Antibody substitutions against an Arm DNA-binding domain-containing protein

A lysine on one of the target's strands stood out at this site, because both chains of the starting antibody Fv met it: the heavy chain (HC) with a salt bridge, the light chain (LC) with an aromatic ring and backbone hydrogen bonds. The target was an Arm DNA-binding domain-containing protein from an uncultured Parasutterella species, possibly just one domain of it. All structures and outcomes here were computed, and none was measured in an experiment.

Target sequence: MILTSAIAIKKIKDDGRFTVSGCKGLQLRIEKGIKKFFLRYSVNGQRKTISLGSADSLSLADARALANDLLKRIALGEDPAEEKRLARKKAAEEKKRKQLTFSDAATQWVA

Starting Fv: VH: EVQLQQSGPELVKPGASVKISCKASGYMTSYFTINWVKQSHGKSLEWIGDIYMFAGFASYNQKFKARATLTVDKSSSTAYMELRSLTSEDSAVYYCVKGDYDDEGDRILDVWGTGTTVTVSS VL: DIVMTQSPASLAVSLGQRATISCRASKSIKAFGGERLHWYQQKPGQPPKLLIYLASNLASGVPVRFSGSGSGTDFTLNIHPVEEEDVATYYCQHSVGSPPTFGSGTKLEIK

Predicted starting complex, target first:
């Protein structure tokens, strides 16, 4: 089923993933009555997904505009999901570095 | 890592408007959001809305939609929140907060700004 | 709106002991691939700070003595061992729908 209007989005109640017209890869995902917009895209043959926001607070028009802007940036070589993955990896590396620094302080007590 | 610096405290009269700035600096992802959160009396936290820093699309809590406007200046990486028709109940600390993106869902409010105290007095 | 109920409103814990803070959501916040529950620490005079995201993941720089658990509607933040620097108010928050909402906070004090 393809959702084409804000009215259709407000009326649909069944959980699922639904194609939204106006942008390739734009989806509405409904879980436990909560409605969120997602964008599916592909980079180098890999399928990726990014959340755009709640349908209760992000309008259909804005969801379409945001999704189209995102696809344009992806076509220019950006990868929003990868940017997030790298940020998480950087945070994990910083956590390990802080733990190692703490261990170095404890070693000073032995020496 | 991102740092969020907010404008200074505001003392305003009932019925007036206030516009708070939030300047982002440091490493930023392409599609992070700036969220605005009200903290009343050092306790209750309420989400006002968010805006994509570089795309400029805003979303609002319906409670605030009629009185709040979120904007951005992309060239200076600065977000703004204007709150209109102020009453004493709007006296609070207002935070801008970076929304981080996760792989499968909603944004995480991971970096909080310095806060802006707004005092509404007659 | 999803109501987030924290308990207790305040607690006092001896240094080195365990603090346990509960958060209950008025409906399940397990959705979109995870438990959409986050914890924040706010020390006196400071902005809140992200402590735990997606129920159990430590944010960057957060000591391992903090841990989160739970699923669906019932979540717990544990601090063990409690240290002097942990004096703060702790908030839970869901991000499953719009608006995201916060618990009313739990104030931790040292006995």
């Amino acid at each position: 089923m393809i959702l084409t209007s804000a009215i259709a989005i407000k009326k649909i109640k069944d959980d699922g993933r639904f194609t939204v017209s106006g942008c390739k890869g734009l989806q509405l995902r409904i879980e436990k009555g909560i409605k969120k917009f997602f964008l599916r895209y592909s980079v180098n043959g890999q399928r990726k997904t990014i959340s755009l926001g709640s349908a209760d607070s992000l309008s259909l028009a804005d969801a379409r505009a945001l999704a189209n802007d995102l696809l344009k940036r992806i076509a220019l070589g950006e990868d929003p999901a990868e940017e997030k993955r790298l940020a998480r990896k950087k945070a994990a590396e910083e956590k390990k570095r802080k733990q190692l620094t703490f261990s170095d302080a404890a070693t000073q007590w032995v020496a | 890592e991102v740092q969020l610096q907010q404008s200074g405290p505001e003392l305003v009269k009932p019925g007036a408007s206030v516009k708070i700035s939030c300047k982002a600096s440091g490493y930023m992802t392409s599609y992070f959001t700036i969220n605005w959160v009200k903290q009343s009396h050092g306790k209750s936290l309420e989400w006002i809305g968010d805006i994509y820093m570089f795309a400029g699309f805003a979303s609002y809590n319906q409670k605030f939609k009629a009185r709040a406007t979120l904007t951005v200046d992309k060239s200076s990486s600065t977000a703004y929140m204007e709150l209109r028709s102020l009453t004493s109940e709007d006296s609070a600390v207002y935070y801008c907060v970076k929304g981080d993106y996760d792989d499968e869902g909603d944004r995480i409010l991971d970096v909080w700004g310095t806060g802006t105290t707004v005092t509404v007095s007659s | 709106d999803i109501v987030m109920t924290q308990s207790p409103a305040s607690l006092a814990v001896s240094l080195g002991q365990r603090a346990t803070i509960s958060c209950r959501a008025s409906k399940s916040i397990k959705a979109f691939g995870g438990e959409r529950l986050h914890w924040y620490q706010q020390k006196p005079g400071q902005p809140p700070k992200l402590l735990i995201y997606l129920a159990s993941n430590l944010a960057s720089g957060v000591p391992v003595r903090f841990s989160g658990s739970g699923s669906g509607t019932d979540f717990t933040l544990n601090i063990h061992p409690v240290e002097e620097e942990d004096v703060a108010t702790y908030y839970c928050q869901h991000s499953v729908g719009s608006p995201p909402t916060f618990g009313s906070g739990t104030k931790l004090e040292i006995k």

Numbering is sequential along each chain. Antibody residues are marked HC or LC, and unmarked residues belong to the target. Each round was built on, and compared with, the best design so far, called the baseline.

Round 1 made HC Tyr52Asp, and predicted binding was much weaker. In CDR-H2, the tyrosine had lain against Leu66 on a target helix and hydrogen-bonded to the backbone of Leu52. With aspartate, the complex could not be modelled reliably. A short, charged side chain probably could neither cover the leucine nor reach that backbone.

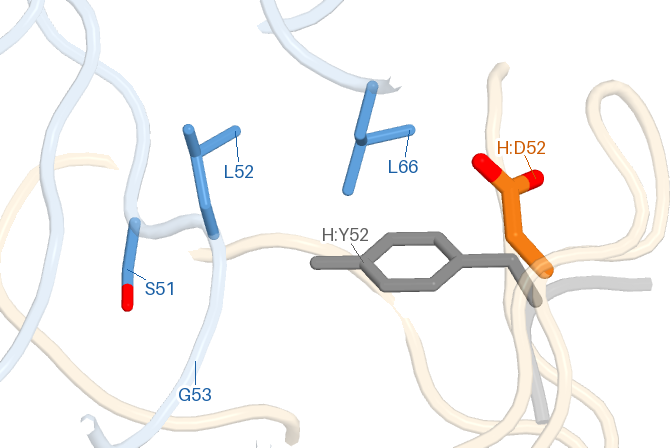
HC Tyr52Asp near Leu52 and Leu66, with the old side chain gray, the new one orange and target residues blue. Each close-up shows one of several predicted models, with close polar atoms joined by dashes; only those that persist from model to model count as bonds in the text.

Round 2 combined HC Tyr27Lys+Ser59Gly and left predicted binding about the same. HC Tyr27 had only grazed Lys90, and the lysine found no lasting partner. In CDR-H2, glycine kept just a trace of the packing between HC Ser59 and Ser57, and LC Ser98 lost its hydrogen bond to that same serine. These contacts seemed dispensable, although new ones from LC Leu58 and LC Val64 may have compensated. The baseline stayed.

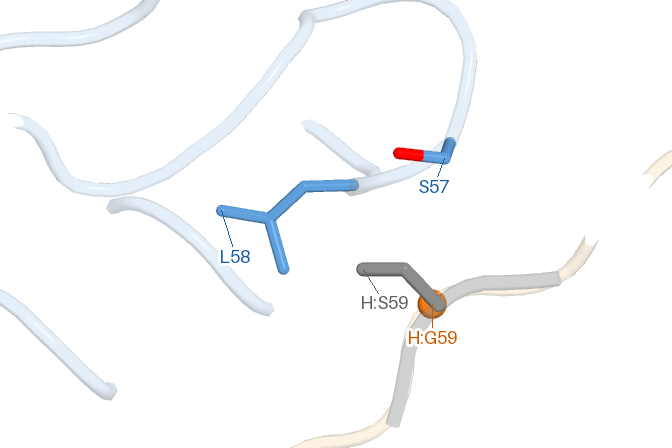
HC Ser59Gly beside Ser57 and Leu58.

In round 3, HC Asp102Glu+LC Ser28Tyr brought a large predicted loss. HC Asp102 in CDR-H3 had brushed Lys84 and Arg88, while LC Ser28 in CDR-L1 had packed against Lys32 and hydrogen-bonded to it. The variant had no dependable docking. A bulky ring may have been hard to fit in the serine's place, but the two substitutions could not be separated.

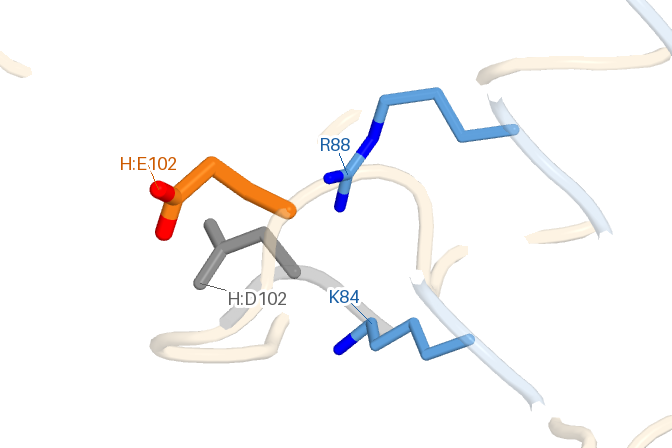
HC Asp102Glu with Lys84 and Arg88.

With HC Phe57Ile in round 4, predicted binding was much stronger. This CDR-H2 position rested on Asp62, Ala65 and Leu66 both before and after, so the contacts alone did not explain the gain. Perhaps a compact, branched side chain fitted the helix surface more closely than a flat ring did. This design became the baseline.

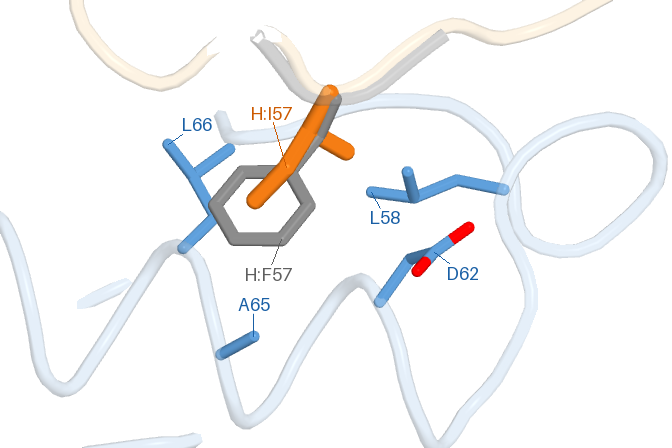
HC Phe57Ile against Leu58, Asp62, Ala65 and Leu66.

Round 5 tried HC Asp100His, with no real change in the prediction. The CDR-H3 aspartate had packed against Lys84 and made a backbone hydrogen bond to it. Histidine had no persistent contact, but HC Asp103 formed a salt bridge with Lys84, so the acidic loop apparently had another way to engage it. The substitution was not kept.

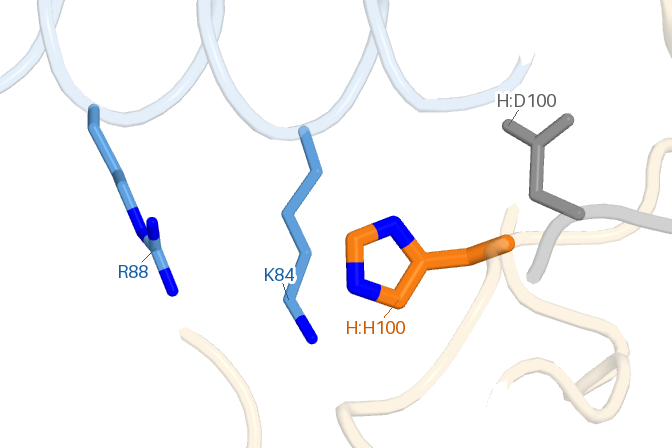
HC Asp100His near Lys84 and Arg88.

Round 6 paired HC Tyr31Leu+Asp100Asn, and predicted binding held level. In CDR-H1, the tyrosine had covered Leu70, Arg73, Glu78 and Pro80, with a hydrogen bond to Glu78. Leucine settled on Ile50 and Leu70, both suitably nonpolar partners. HC Asn100 still lay against Lys84 but lacked the backbone hydrogen bond. The baseline was unchanged.

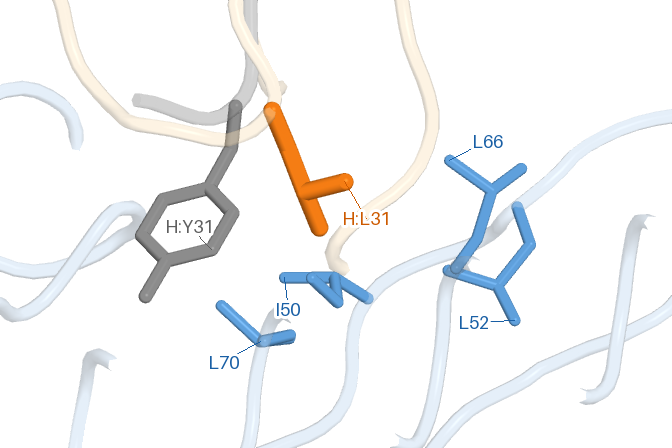
HC Tyr31Leu among Ile50, Leu52, Leu66 and Leu70, with the old binder laid onto the new pose.

Round 7 made HC Met28Ser+Tyr31Leu and gave a predicted gain. HC Met28 had had no regular partner, and serine only skimmed Glu83. The leucine again gave up the tyrosine's hydrogen bond, but now lay on Arg73, Glu78, Asp79 and Pro80. HC Phe54 picked up packing on Asp69, while HC Tyr101 let go of Lys84. Since the same leucine had appeared in a neutral pair, the gain may have depended on the serine or on the combination. Both were carried forward.

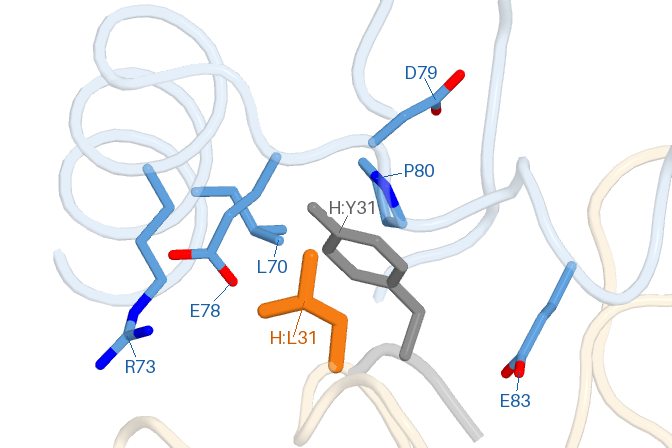
HC Tyr31Leu with Leu70, Arg73, Glu78, Asp79 and Pro80.

In round 8, HC Tyr52Leu+LC Tyr53Trp made predicted binding much weaker. Leucine preserved the packing on Leu66 but had no hydroxyl to offer the Leu52 backbone. In the framework, LC Trp53 pressed against Arg88, which the tyrosine had scarcely reached. The tryptophan may have contributed, but together with round 1 the result suggested that HC position 52 needed tyrosine's long reach and polar tip.

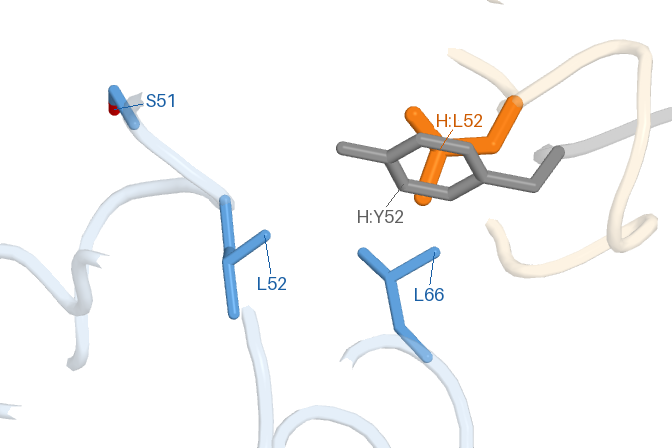
HC Tyr52Leu beside Ser51, Leu52 and Leu66.

Round 9 introduced HC Gly105Ala+Asp106Ser in CDR-H3, for a predicted loss. The glycine had made a main-chain hydrogen bond with the backbone of Ser51, on a target strand, whereas alanine only grazed Lys36, Phe38 and Ser51. The aspartate's salt bridge to Lys36 and hydrogen bond to Ser51 vanished too, and HC Phe54 came off Leu66 and Asp69. Glycine may allow a close approach to the strand that a methyl group hinders, though either substitution could have been responsible.

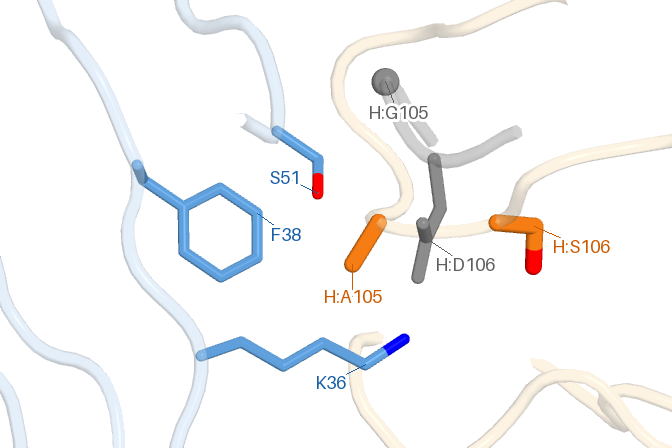
HC Gly105Ala+Asp106Ser near Lys36, Phe38 and Ser51, with the old binder laid onto the new pose.

Round 10 made HC Ser30Asp+Asp100Ser, and predicted binding was stronger. In CDR-H1, a glancing contact with Arg73 became a salt bridge, although the new carboxylate also came close to the like charge of Glu78. HC position 100 merely traded a faint contact with Lys84 for one with Glu83. The salt bridge was the likelier explanation, but it was not tested alone. The pair joined the baseline.

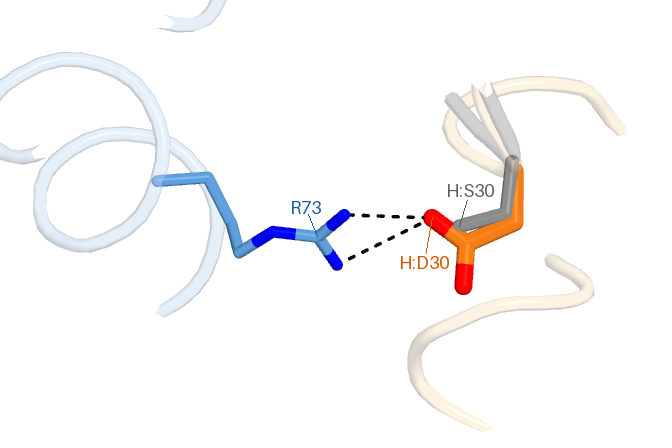
HC Ser30Asp facing Arg73.

HC Tyr101Phe+Asp106Ser, in round 11, left the prediction essentially unchanged. Phenylalanine kept the ring's packing on Ile50 and Pro80 while losing the hydrogen bond to the Ser51 backbone, and serine again gave up the Lys36 salt bridge. Neither polar contact appeared essential. That pointed toward HC Gly105Ala as the trouble in round 9, although the baselines differed. Neither substitution was retained.

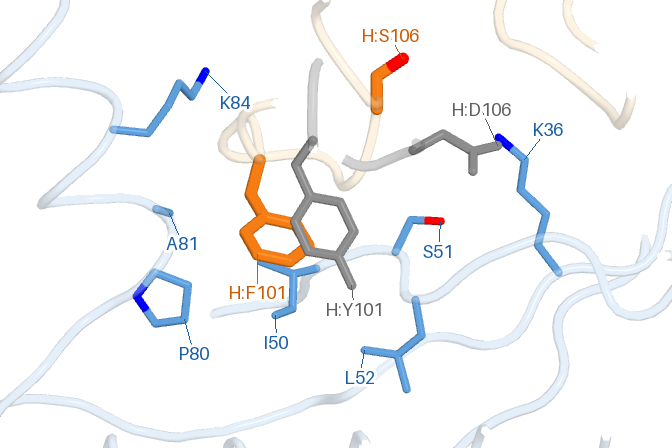
HC Tyr101Phe+Asp106Ser with Lys36, Ile50, Ser51 and Pro80.

Round 12 combined HC Ala55Glu+Gly105Arg, and the predicted loss was large. The CDR-H2 alanine had sat lightly by Leu66 and Asp69. Glutamate packed against both, bringing its negative charge next to that of Asp69. HC Arg105 lost the glycine's backbone bond to Ser51 and found nothing in its place, and HC Thr29 and HC Tyr101 also lost hydrogen bonds. Charge repulsion and a displaced CDR-H3 were both plausible causes.

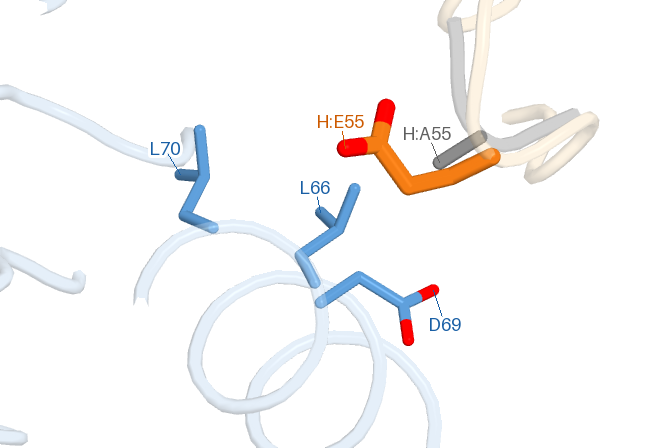
HC Ala55Glu against Leu66, Asp69 and Leu70.

After HC Leu31Met+LC Gly97Pro in round 13, predicted binding was weaker. Methionine kept the leucine's contacts with Leu70, Arg73 and Pro80 and extended to Glu78 and Asp79. In CDR-L3, proline packed on Ile34, which glycine had only brushed. However, LC Ser28 and LC Lys30 lost their hydrogen bonds to Lys32, and LC Ser95 lost its backbone bond to Lys36. The rigid proline may have shifted the LC loops, at a cost the extra packing did not repay, though the methionine could not be excluded.

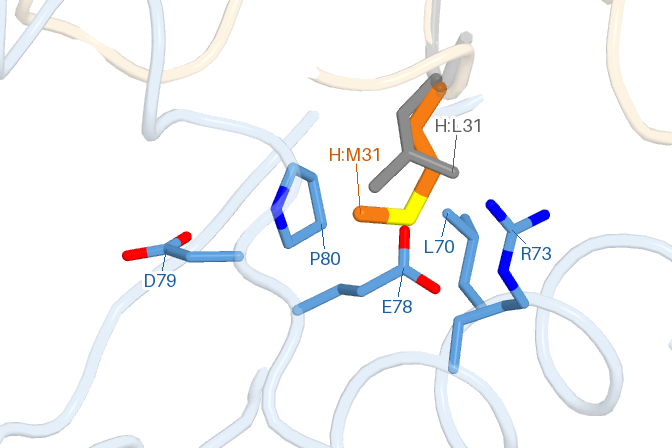
HC Leu31Met among Leu70, Arg73, Glu78, Asp79 and Pro80.

Round 14 tested LC Arg36Ser, which was neutral for predicted binding. Neither side chain at this CDR-L1 position made lasting contact with the target. The salt bridge from HC Asp106 to Lys36 disappeared, again without evident cost. The baseline stood.

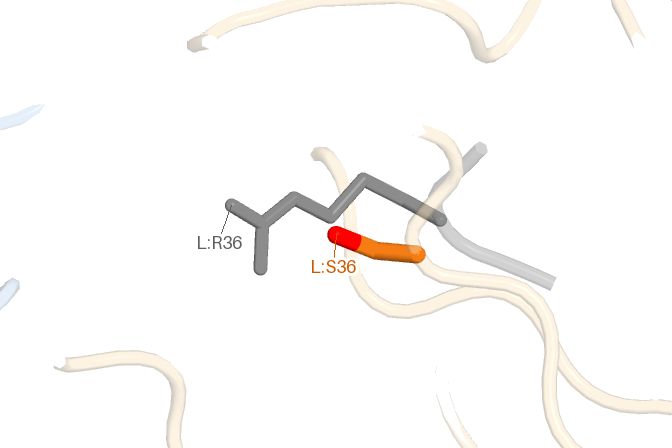
LC Arg36Ser, with no target residue close enough to be drawn.

Round 15 made HC Phe54Asp+Ser100Gly and produced a predicted loss. The CDR-H2 phenylalanine had spread across Leu66, Asp69, Leu70 and Arg73, whereas aspartate kept only Arg73, through a salt bridge. HC Gly100 lost a marginal contact with Glu83, and HC Tyr101 lost its hydrogen bond to Ser51. Since HC position 100 had tolerated other side chains, uncovering the helix's leucines was the likelier cause, although glycine might also have loosened CDR-H3.

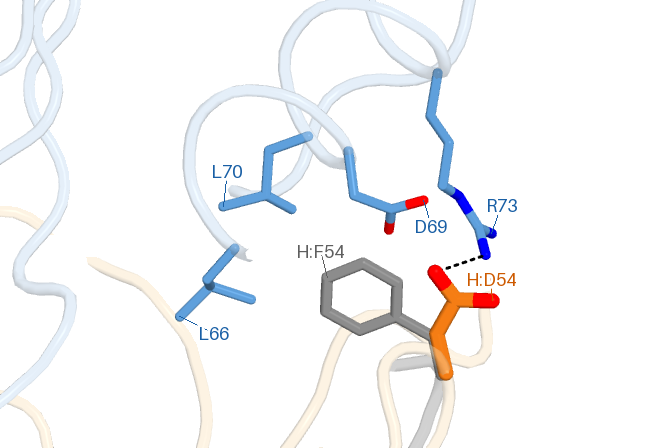
HC Phe54Asp over Leu66, Asp69, Leu70 and Arg73.

The best design overall was the baseline from round 10, carrying HC Met28Ser+Ser30Asp+Tyr31Leu+Phe57Ile+Asp100Ser. Its interface was modelled with confidence, and its predicted binding was much stronger than that of the starting Fv.

Final Fv: VH: EVQLQQSGPELVKPGASVKISCKASGYSTDLFTINWVKQSHGKSLEWIGDIYMFAGIASYNQKFKARATLTVDKSSSTAYMELRSLTSEDSAVYYCVKGSYDDEGDRILDVWGTGTTVTVSS VL: DIVMTQSPASLAVSLGQRATISCRASKSIKAFGGERLHWYQQKPGQPPKLLIYLASNLASGVPVRFSGSGSGTDFTLNIHPVEEEDVATYYCQHSVGSPPTFGSGTKLEIK

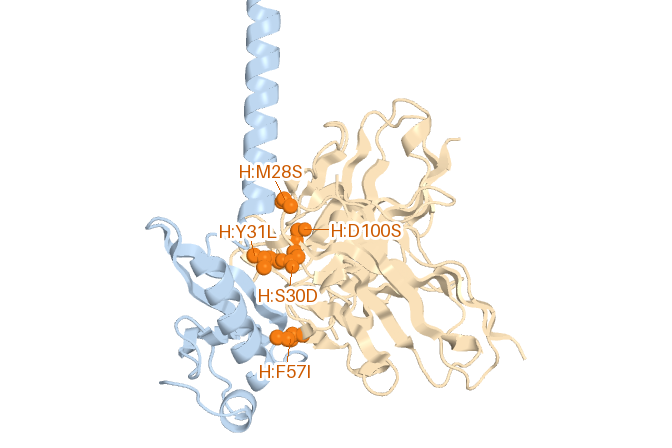
The whole final complex, with the target pale blue, the binder pale orange and side chains that differ from the start as orange spheres.

Taken together, the predictions favored nonpolar cover for the helix bearing Ala65, Leu66 and Leu70: a branched isoleucine at HC 57, a phenylalanine at HC 54, and a tyrosine at HC 52 that also reached the Leu52 backbone. Beside these, they favored leucine at HC 31 against Pro80 and aspartate at HC 30 facing Arg73, although both arrived with other substitutions. On the strand side, the preferred arrangement kept glycine at HC 105 against Ser51, an aromatic ring at HC 101 on Ile50, and the LC hydrogen bonds to Lys32 and Lys36. LC Phe32 also packed broadly there but was never varied.

The predictions were tolerant at HC 100 and of losing the HC Asp106 salt bridge. They went against acidic residues at HC 52, 54 and 55, side chains at HC 105, a bulky ring at LC 28 and proline at LC 97, though of these only HC Tyr52Asp was tested alone.